# Nanobody Replacements on the Flagellar Protein FliE: Predict, Then Check

The starting design is a nanobody, a single antibody domain, set against FliE from Sulfurihydrogenibium, a protein of the bacterial flagellum's basal body. The structures and binding effects described here are all computed estimates, not measurements, and only experiments could confirm them.

Target sequence: MKVEGLNTLPLKIDQETQINSQEKQSFADILKNFIQDVNNDLLTAKQVGQDLAVGKVENIQEAMYLIEKADISFKLLTEIRNKALEAYQEIMRMQV

Starting binder sequence: EVQLVESGGGLVQAGGSLRLSCVASGITVSRSIMAWYRQPPGNERDWVATILMKNIAYADSVKGRFTVSRDNAKNTLYLQMNSLEPEDTATYYCWDFLRDIWGQGTLVTVSS

Backbone model:
Amino acid sequence: MKVEGLNTLPLKIDQETQINSQEKQSFADILKNFIQDVNNDLLTAKQVGQDLAVGKVENIQEAMYLIEKADISFKLLTEIRNKALEAYQEIMRMQV
Amino acid sequence: EVQLVESGGGLVQAGGSLRLSCVASGITVSRSIMAWYRQPPGNERDWVATILMKNIAYADSVKGRFTVSRDNAKNTLYLQMNSLEPEDTATYYCWDFLRDIWGQGTLVTVSS
């Protein structure tokens, strides 16, 4: 019985009868906004990294913070993607 | 080892306020996706709120009355509950999405 596990991935599970549709929609919105945040963090880190390479950084502590922020955000996105993929694979194994 | 410990539950009058705490160990609260759920007596567990970095979503039934926050130094997730109603009576749980770990729960009873 894995009912509670299914509640963790409301958008990708065919057995949605046990998943609150409000929860599913809110999770999708949170994830969409977070993906946009990660993209912005990565673009910022890319620009800062280019500036570092050519010696154009005035505040090194701020540059390092922005690079670390992007690393943290991307790692979290990767973990969420892996958890979602794990749940999807579990659903596929249940099919006959 | 990952553990989540809820506290702050109790008996409160309708219209009152309560703040729940979820102290985490083995994970970093600010680097996870976490949620609050509640289980009313004799009913299924209901979603309350989810937090992912700076993004927070609430169930319609608690929107405007409940607020999720974090204290990164204490590695603690909070649920501030205001304008409590008898229908808010439940055992409240915090949950970590990435590890699929639940706390033991803390009972909130709202009397009329």
């Amino acid at each position: 019985m894995k009912v509670e596990g299914l509640n963790t991935l409301p958008l990708k599970i065919d057995q949605e009868t046990q998943i609150n549709s409000q929860e599913k929609q809110s999770f999708a919105d949170i994830l969409k906004n977070f993906i946009q945040d990660v993209n912005n963090d990565l673009l910022t880190a890319k620009q800062v990294g280019q500036d570092l390479a050519v010696g154009k950084v005035e505040n090194i502590q701020e540059a390092m913070y922005l690079i670390e922020k992007a690393d943290i955000s991307f790692k979290l996105l990767t973990e969420i993607r892996n958890k979602a993929l794990e749940a999807y694979q579990e659903i596929m194994r249940m099919q006959v | 080892e990952v553990q989540l410990v809820e506290s702050g539950g109790g008996l409160v009058q309708a219209g009152g306020s309560l703040r729940l705490s979820c102290v985490a160990s083995g994970i970093t609260v600010s680097r996870s996706i976490m949620a609050w759920y509640r289980q009313p007596p004799g009913n299924e567990r209901d979603w309350v709120a989810t937090i992912l970095m700076k993004n927070i979503a609430y169930a319609d039934s608690v929107k405007g009355r409940f607020t999720v926050s974090r204290d990164n130094a204490k590695n603690t997730l909070y649920l501030q509950m205001n304008s409590l109603e008898p229908e808010d009576t439940a055992t409240y749980y915090c949950w970590d999405f990435l590890r699929d770990i639940w706390g033991q729960g803390t009972l909130v009873t709202v009397s009329s």

Residues are numbered sequentially along each chain, not by an antibody numbering scheme.

The modelled nanobody lies across helices of the target. In CDR1, binder R31 packs against target I72, and I33 against F27. In CDR2, T50, L52, M53 and A57 cover a greasy patch that includes target I30, F34, L76 and I80. Beside them, K54 forms a salt bridge with target D37, and N55 packs on N33 and hydrogen-bonds to D37. In CDR3, F97 sits on target F27 and K83, while L98 rests on E79 and I80. The framework joins in too: Y37 hydrogen-bonds to target E23, W47 packs on Q22, E23 and S26, and D60 hydrogen-bonds to Q22.

Each mutant below is built from the running best, which is the starting design until a mutant replaces it. Try to answer each question before reading on.

## 1. I to F at position 33, I to S at position 56

What happens when the CDR1 residue I33 becomes F and the CDR2 residue I56 becomes S?

Prediction: the modelled interaction gets weaker, and the running best stays as it is. Before the change, I33 packs on target F27, while I56 only grazes I30. The mutant's pose is too uncertain to show new contacts. Serine is smaller and more polar than isoleucine, which may suit the area near I30 less well, but the pair cannot be split into separate effects.

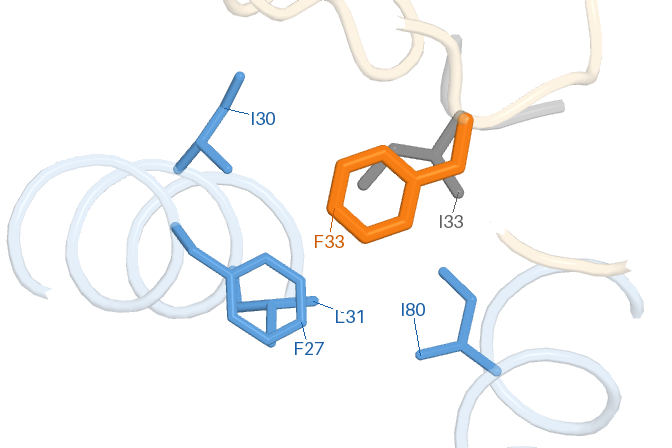
I to F at position 33, with the old side chain in gray, the new one in orange and target residues F27, I30, L31 and I80 in blue. Each close-up shows one of several predicted models, with close polar atoms joined by dashes; the discussion ignores those that don't recur across predictions.

## 2. L to I at position 52, F to L at position 97

How does the interface respond to I in place of L52 in CDR2 and L in place of F97 in CDR3?

Prediction: computed binding goes down sharply, so this mutant is set aside. L52 packs on four target residues, I30, F34, L76 and I80, and F97 covers F27 and K83. No reliable pose shows what replaces those contacts. One plausible factor is the lost aromatic ring at position 97, although the L52 replacement could matter as much.

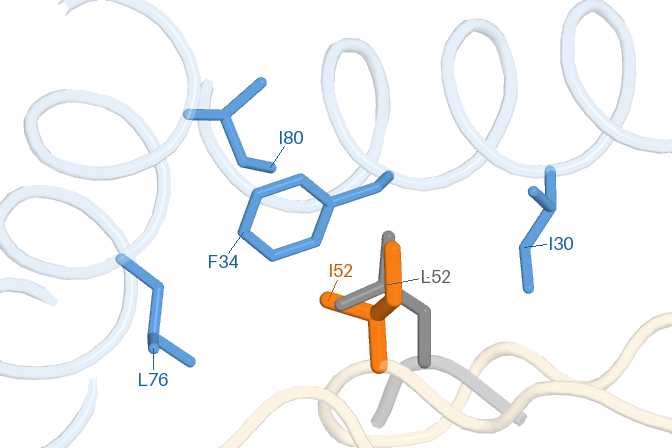
L to I at position 52, shown with target residues I30, F34, L76 and I80.

## 3. M to R at position 53, F to Y at position 97

What do R at position 53 in CDR2 and Y at position 97 in CDR3 do together?

Prediction: the modelled interface improves, and this mutant becomes the running best. R53 keeps the packing of M53 on target F34 and L76 and adds a hydrogen bond to S73. Y97 still packs on F27 and K83, as F97 did. The extra polar contact may help, but the whole pose also shifts, and the two replacements are not tested apart.

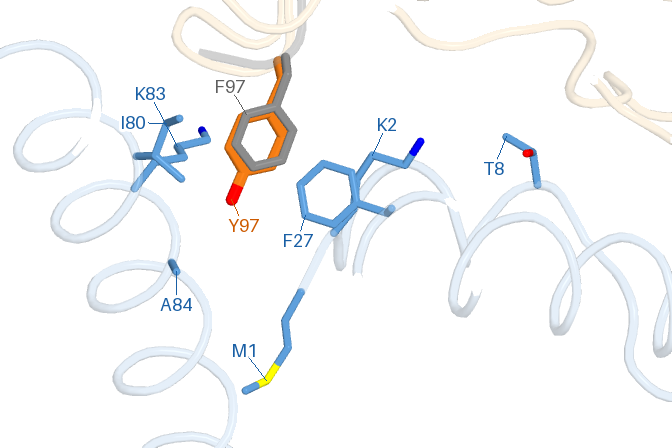
F to Y at position 97, shown near target residues F27, I80, K83 and A84.

## 4. K to F at position 54

K54 in CDR2 lies near an acidic target residue. What if it becomes F?

Prediction: this replacement is expected to impair binding severely, and the running best is unchanged. In the running best, K54 makes only light contact with target D37. The mutant has no dependable pose, so its new contacts are unknown. A likely reason for the drop is charge: lysine is positive and suits the negative D37, whereas phenylalanine is uncharged and greasy.

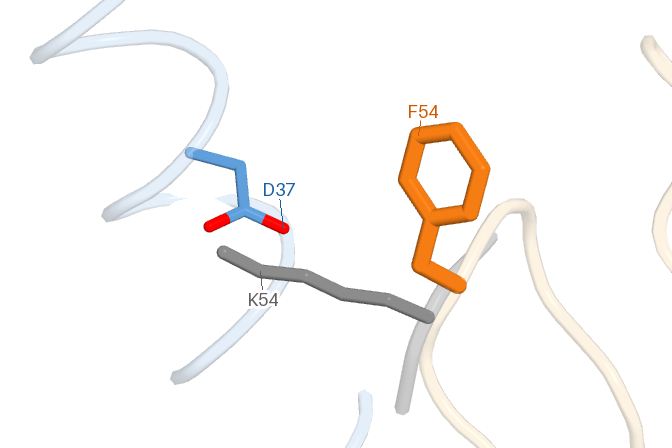
K to F at position 54, shown beside target residue D37.

## 5. I to W at position 56

Does a much larger side chain at position 56 in CDR2 find more to hold?

Prediction: the modelled interaction gets weaker, and the mutant is not carried forward. I56 barely reaches target I30, and W56 does no better despite its size. The contacts give no clear reason for the loss; they show only that the added bulk gains no new partner.

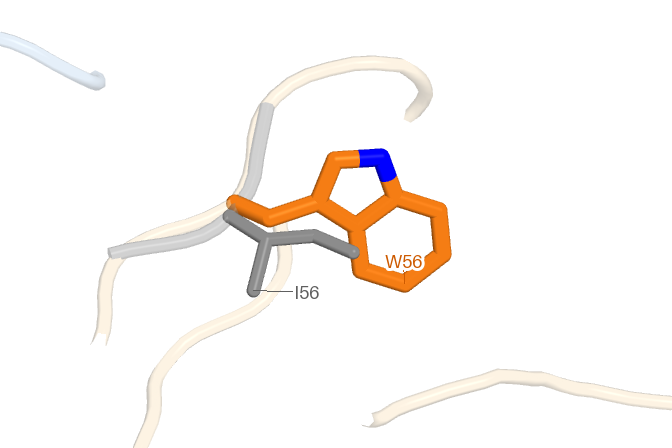
I to W at position 56, where no target residue is close enough to be drawn.

## 6. A to G at position 57, Y to F at position 97

What follows when A57 in CDR2 becomes G and Y97 in CDR3 becomes F?

Prediction: the modelled interface deteriorates badly, and the running best holds. A57 packs on target I30, while G57 only skims S26 and I30. Y97 touches F27 and K83, but F97 keeps K83 alone. The pose shifts as well: binder I33 loses its packing on I80, and R99 loses a salt bridge with E79. The combined loss of greasy and charged contacts probably explains the result, without showing which replacement starts it.

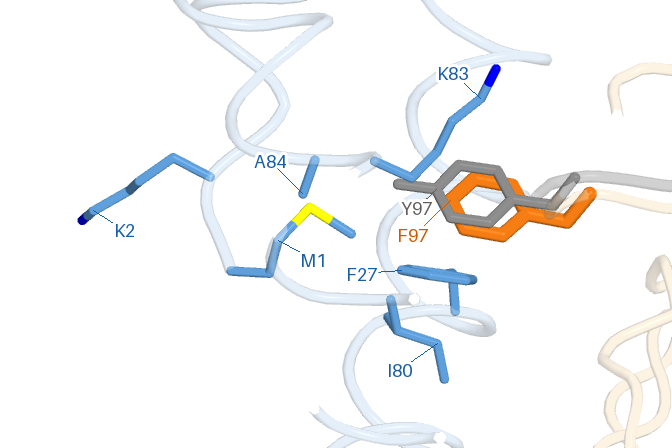
Y to F at position 97, shown near target residues F27, I80, K83 and A84.

## 7. T to Y at position 50, I to N at position 56

How well does CDR2 take Y at position 50 along with N at position 56?

Prediction: computed binding goes down by a large margin, leaving the running best in place. T50 packs on target I30, and I56 lies lightly against the same residue. The mutant's own pose is not trustworthy. Tyrosine is far bulkier than threonine and may crowd this spot, though asparagine's polarity beside I30 could also contribute.

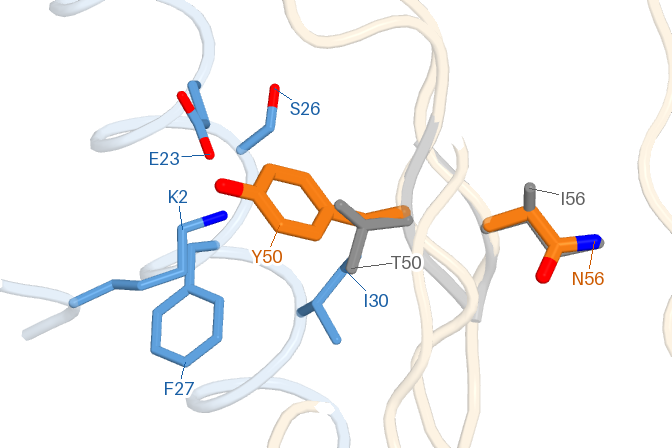
T to Y at position 50 and I to N at position 56, laid onto the earlier design's pose near target residues E23, S26, F27 and I30.

## 8. N to W at position 55

Can the CDR2 residue N55 give way to a large aromatic one?

Prediction: this is predicted to impair binding strongly, and the mutant is dropped. N55 packs on target I30 in the running best. Where W55 would settle is unclear, since the model gives no firm pose. Tryptophan is much larger than asparagine, so a poor fit is a reasonable inference.

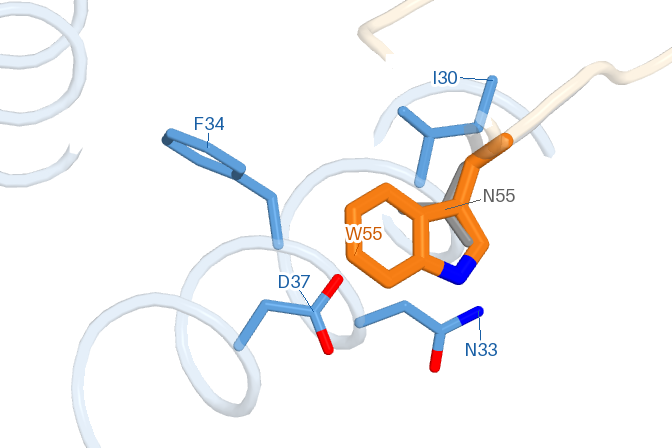
N to W at position 55, laid onto the earlier design's pose near target residues I30, N33, F34 and D37.

## 9. I to S at position 56

Here S replaces I56 in CDR2 with nothing else altered. Does it matter?

Prediction: yes, the modelled interaction gets weaker, and the running best remains. Both the old and the new residue make only slight contact with target I30, so the listed contacts do not account for the drop. Serine offers less greasy surface than isoleucine, which may be part of it.

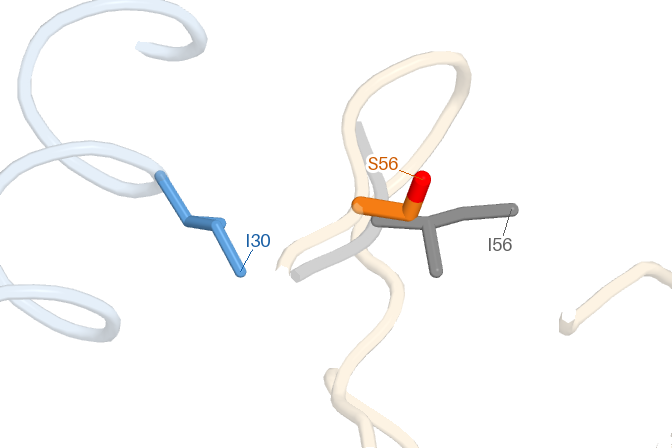
I to S at position 56, shown with target residue I30.

## 10. K to R at position 54, A to G at position 57

What comes of exchanging one positive residue for another at position 54 while trimming position 57 to G, both in CDR2?

Prediction: computed binding goes up, and this mutant is the new running best. R54 forms a salt bridge with target D37, which K54 only brushed. Against that, G57 touches S26 and I30 more lightly than A57 packed on I30, and binder R99 loses its salt bridge with E79. The firmer charge pairing at D37 may outweigh these losses, but the two replacements are not separated.

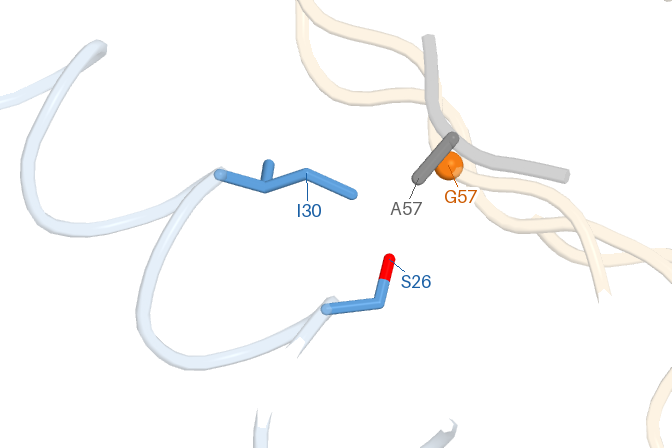
A to G at position 57, shown with target residues S26 and I30.

## 11. N to M at position 55, G to M at position 57

What if CDR2 carries methionine at both position 55 and position 57?

Prediction: the modelled interface deteriorates heavily, so the running best is kept. N55 now packs on target I30 and hydrogen-bonds to D37, while G57 lies lightly against S26 and I30. No settled pose emerges for the mutant. Methionine's nonpolar side chain is a poor substitute for asparagine beside a charged aspartate, and the bulk added at position 57 may also hurt.

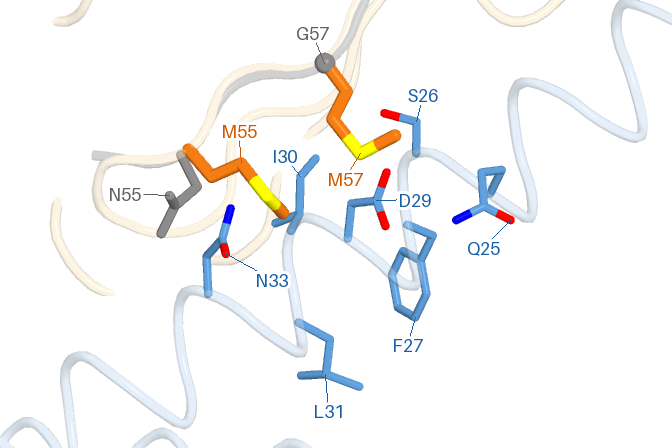
N to M at position 55 and G to M at position 57, laid onto the earlier design's pose near target residues S26, I30 and N33.

## 12. N to T at position 55

T is polar, like N, and similar in size. Is it an adequate stand-in at position 55 in CDR2?

Prediction: it is not, as the replacement is predicted to impair binding, and the running best stays. T55 still packs on target I30 and adds N33, but the hydrogen bond to D37 disappears. Nearby, binder R53 no longer packs on L76. The missing hydrogen bond is the likeliest reason for the loss.

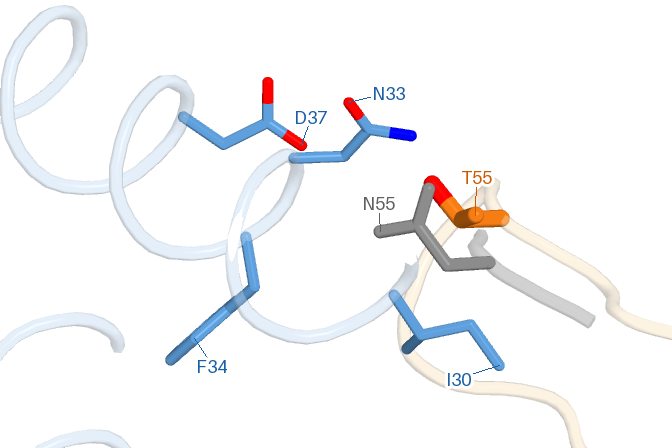
N to T at position 55, shown with target residues I30, N33, F34 and D37.

## 13. R to Y at position 53, G to L at position 57

How does the nanobody fare with Y at position 53 and L at position 57, both in CDR2?

Prediction: the modelled interaction gets much weaker, and the mutant goes no further. R53 packs on target F34 and L76 and hydrogen-bonds to S73; G57 lies close to S26 and I30 without packing firmly. The new arrangement cannot be read from an uncertain pose. Leucine's extra bulk at position 57 may be hard to fit, but the loss of R53 is an equally open explanation.

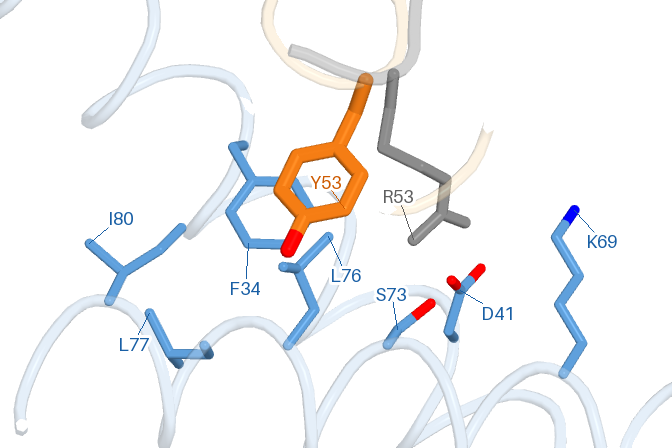
R to Y at position 53, laid onto the earlier design's pose near target residues F34, S73, L76 and I80.

## 14. I to F at position 33, Y to F at position 97

What do two phenylalanines, one in CDR1 and one in CDR3, do to the interface?

Prediction: computed binding goes down, and the running best is retained. Yet the contacts look intact. F33 packs on target F27 and I80 just as I33 does, and F97 keeps F27 and K83 while adding I80. Nothing in this list explains the loss, a reminder that more contacts need not mean a better predicted interface.

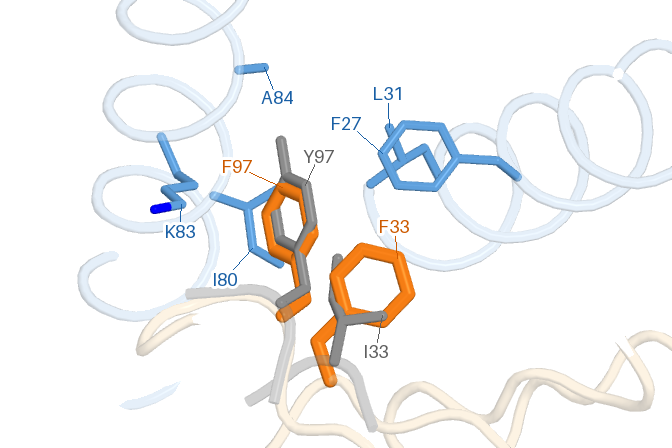
Y to F at position 97 and I to F at position 33, shown with target residues F27, I80, K83 and A84.

## 15. R to K at position 53, R to N at position 54

Two neighboring arginines in CDR2 change here, one to K and one to N. With what effect?

Prediction: the pair is expected to impair binding severely, and the running best does not change. K53 keeps every contact of R53: packing on target F34 and L76, and the hydrogen bond to S73. N54, however, has no steady contact, so the salt bridge from R54 to D37 is gone. Losing that positive charge is the most visible cause, although K53 is not cleared by a separate test.

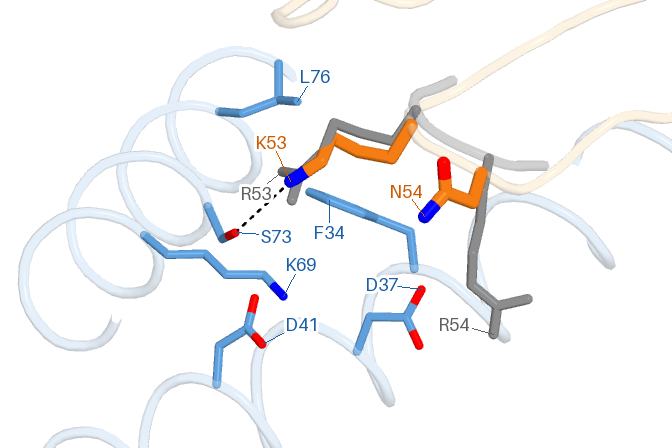
R to K at position 53 and R to N at position 54, shown with target residues F34, D37, S73 and L76.

## 16. G to A at position 57, L to Q at position 98

What is the result of returning A to position 57 in CDR2 while placing Q at position 98 in CDR3?

Prediction: the modelled interface deteriorates sharply, and the mutant is not kept. A57 regains its packing on target I30. L98 had packed on E79 and I80; Q98 instead hydrogen-bonds to E79. Swapping a greasy side chain for a polar one probably costs favorable contact with I80, though the replacement at position 57 cannot be ruled out as a contributor.

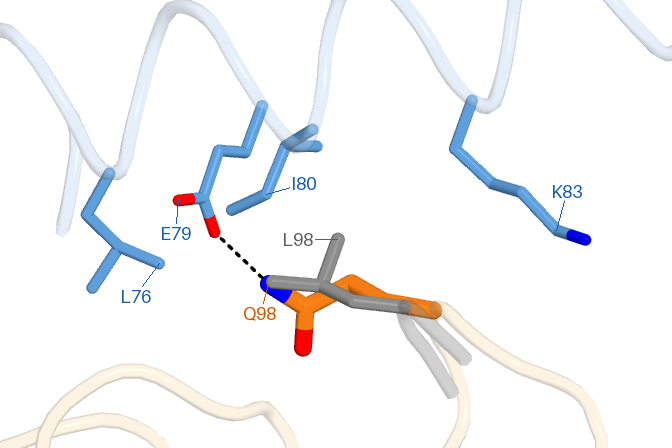
L to Q at position 98, shown with target residues L76, E79, I80 and K83.

## 17. T to S at position 50, L to E at position 98

Now S takes position 50 in CDR2 and E takes position 98 in CDR3. What changes?

Prediction: computed binding goes down steeply, so the running best stands. T50 packs on target I30, and L98 on E79 and I80. The mutant yields no pose firm enough to compare. Glutamate brings a negative charge close to the negative E79, a probable source of repulsion, while the effect of the smaller S50 remains unknown.

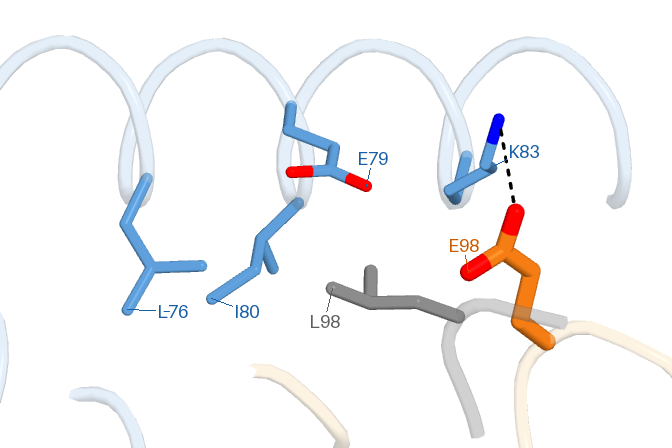
L to E at position 98, shown with target residues L76, E79, I80 and K83.

## 18. I to F at position 33, R to M at position 53

What happens with F at position 33 in CDR1 and M restored at position 53 in CDR2?

Prediction: the modelled interaction gets far weaker, and the running best is untouched. F33 matches the contacts of I33 on target F27 and I80. M53 still packs on F34 and L76 but lacks the hydrogen bond to S73. Other binder residues change too: R54 comes near the like-charged K69, N55 trades I30 for N33, and both W47 and D60 lose contacts with Q22. The lost polar contact and the new charge clash may both contribute.

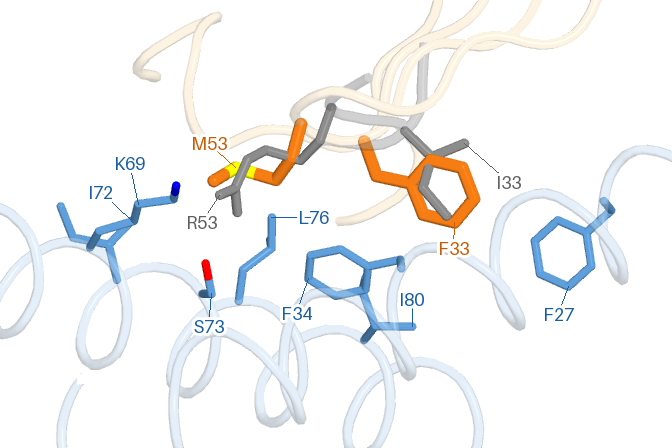
R to M at position 53 and I to F at position 33, shown with target residues F27, F34, S73, L76 and I80.

## 19. A to L at position 59

A59, at the end of CDR2, barely touches target Q22. Does a larger greasy side chain help?

Prediction: it does, as the modelled interface improves and this mutant becomes the running best. L59 packs on target I19, which A59 did not reach, and binder D46 now packs there too. One hydrogen bond between D60 and Q22 is lost. Because this replacement is made alone, the gain belongs to it, and the new nonpolar contact with I19 is the likely reason.

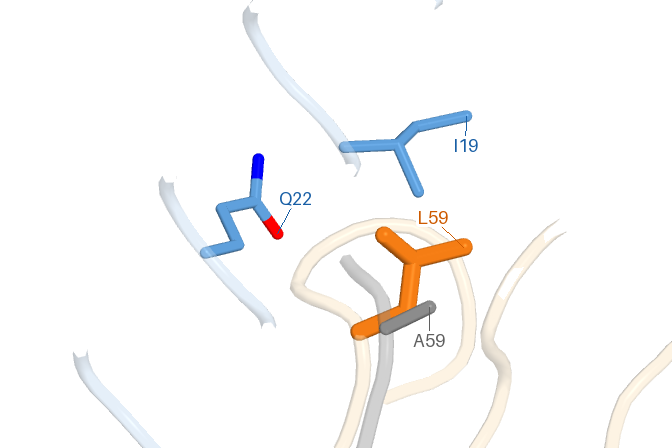
A to L at position 59, shown with target residues I19 and Q22.

## The overall best design

The last mutant is the overall best, and its binding is predicted to be far stronger than that of the starting design. It carries R53, R54, G57, L59 and Y97.

Final binder sequence: EVQLVESGGGLVQAGGSLRLSCVASGITVSRSIMAWYRQPPGNERDWVATILRRNIGYLDSVKGRFTVSRDNAKNTLYLQMNSLEPEDTATYYCWDYLRDIWGQGTLVTVSS

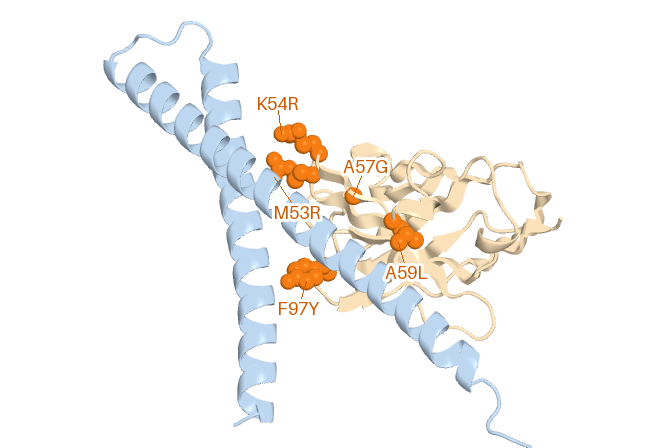
The whole final complex, with the target in pale blue, the binder in pale orange and the side chains that differ from the start as orange spheres.

## What this target wants from a binder

The predictions favor a greasy core with well-placed charge at its edge. On the target, I30, F34, L76 and I80 form much of that core, with F27 and I19 extending it. Leucine at binder position 59 has the clearest support, since it improves the computed result on its own.

Position 54 calls for a positive side chain facing target D37. Phenylalanine alone does badly there, and asparagine does badly as part of a pair. Arginine is the best choice seen, though it arrived together with G57. Position 55 favors asparagine: threonine and tryptophan each lose ground alone, and methionine does so in a pair.

Arginine at position 53 combines packing with a hydrogen bond to S73. Tyrosine, lysine and methionine there all sit in losing pairs, so the preference is reasonable but not isolated. The same caution applies to leucine at 98, where polar or negative replacements fare badly near E79 and I80, and to tyrosine at 97, isoleucine at 33, threonine at 50 and leucine at 52.

Position 56 is best left as isoleucine, even though its modelled contacts do not show why. Position 57 seems to prefer a small residue, but glycine appears in both a winning and a losing pair.

The predictions advise against bulk at positions 55 and 57, loss of positive charge beside D37, and negative charge near E79. They also advise against judging a replacement by its contacts alone.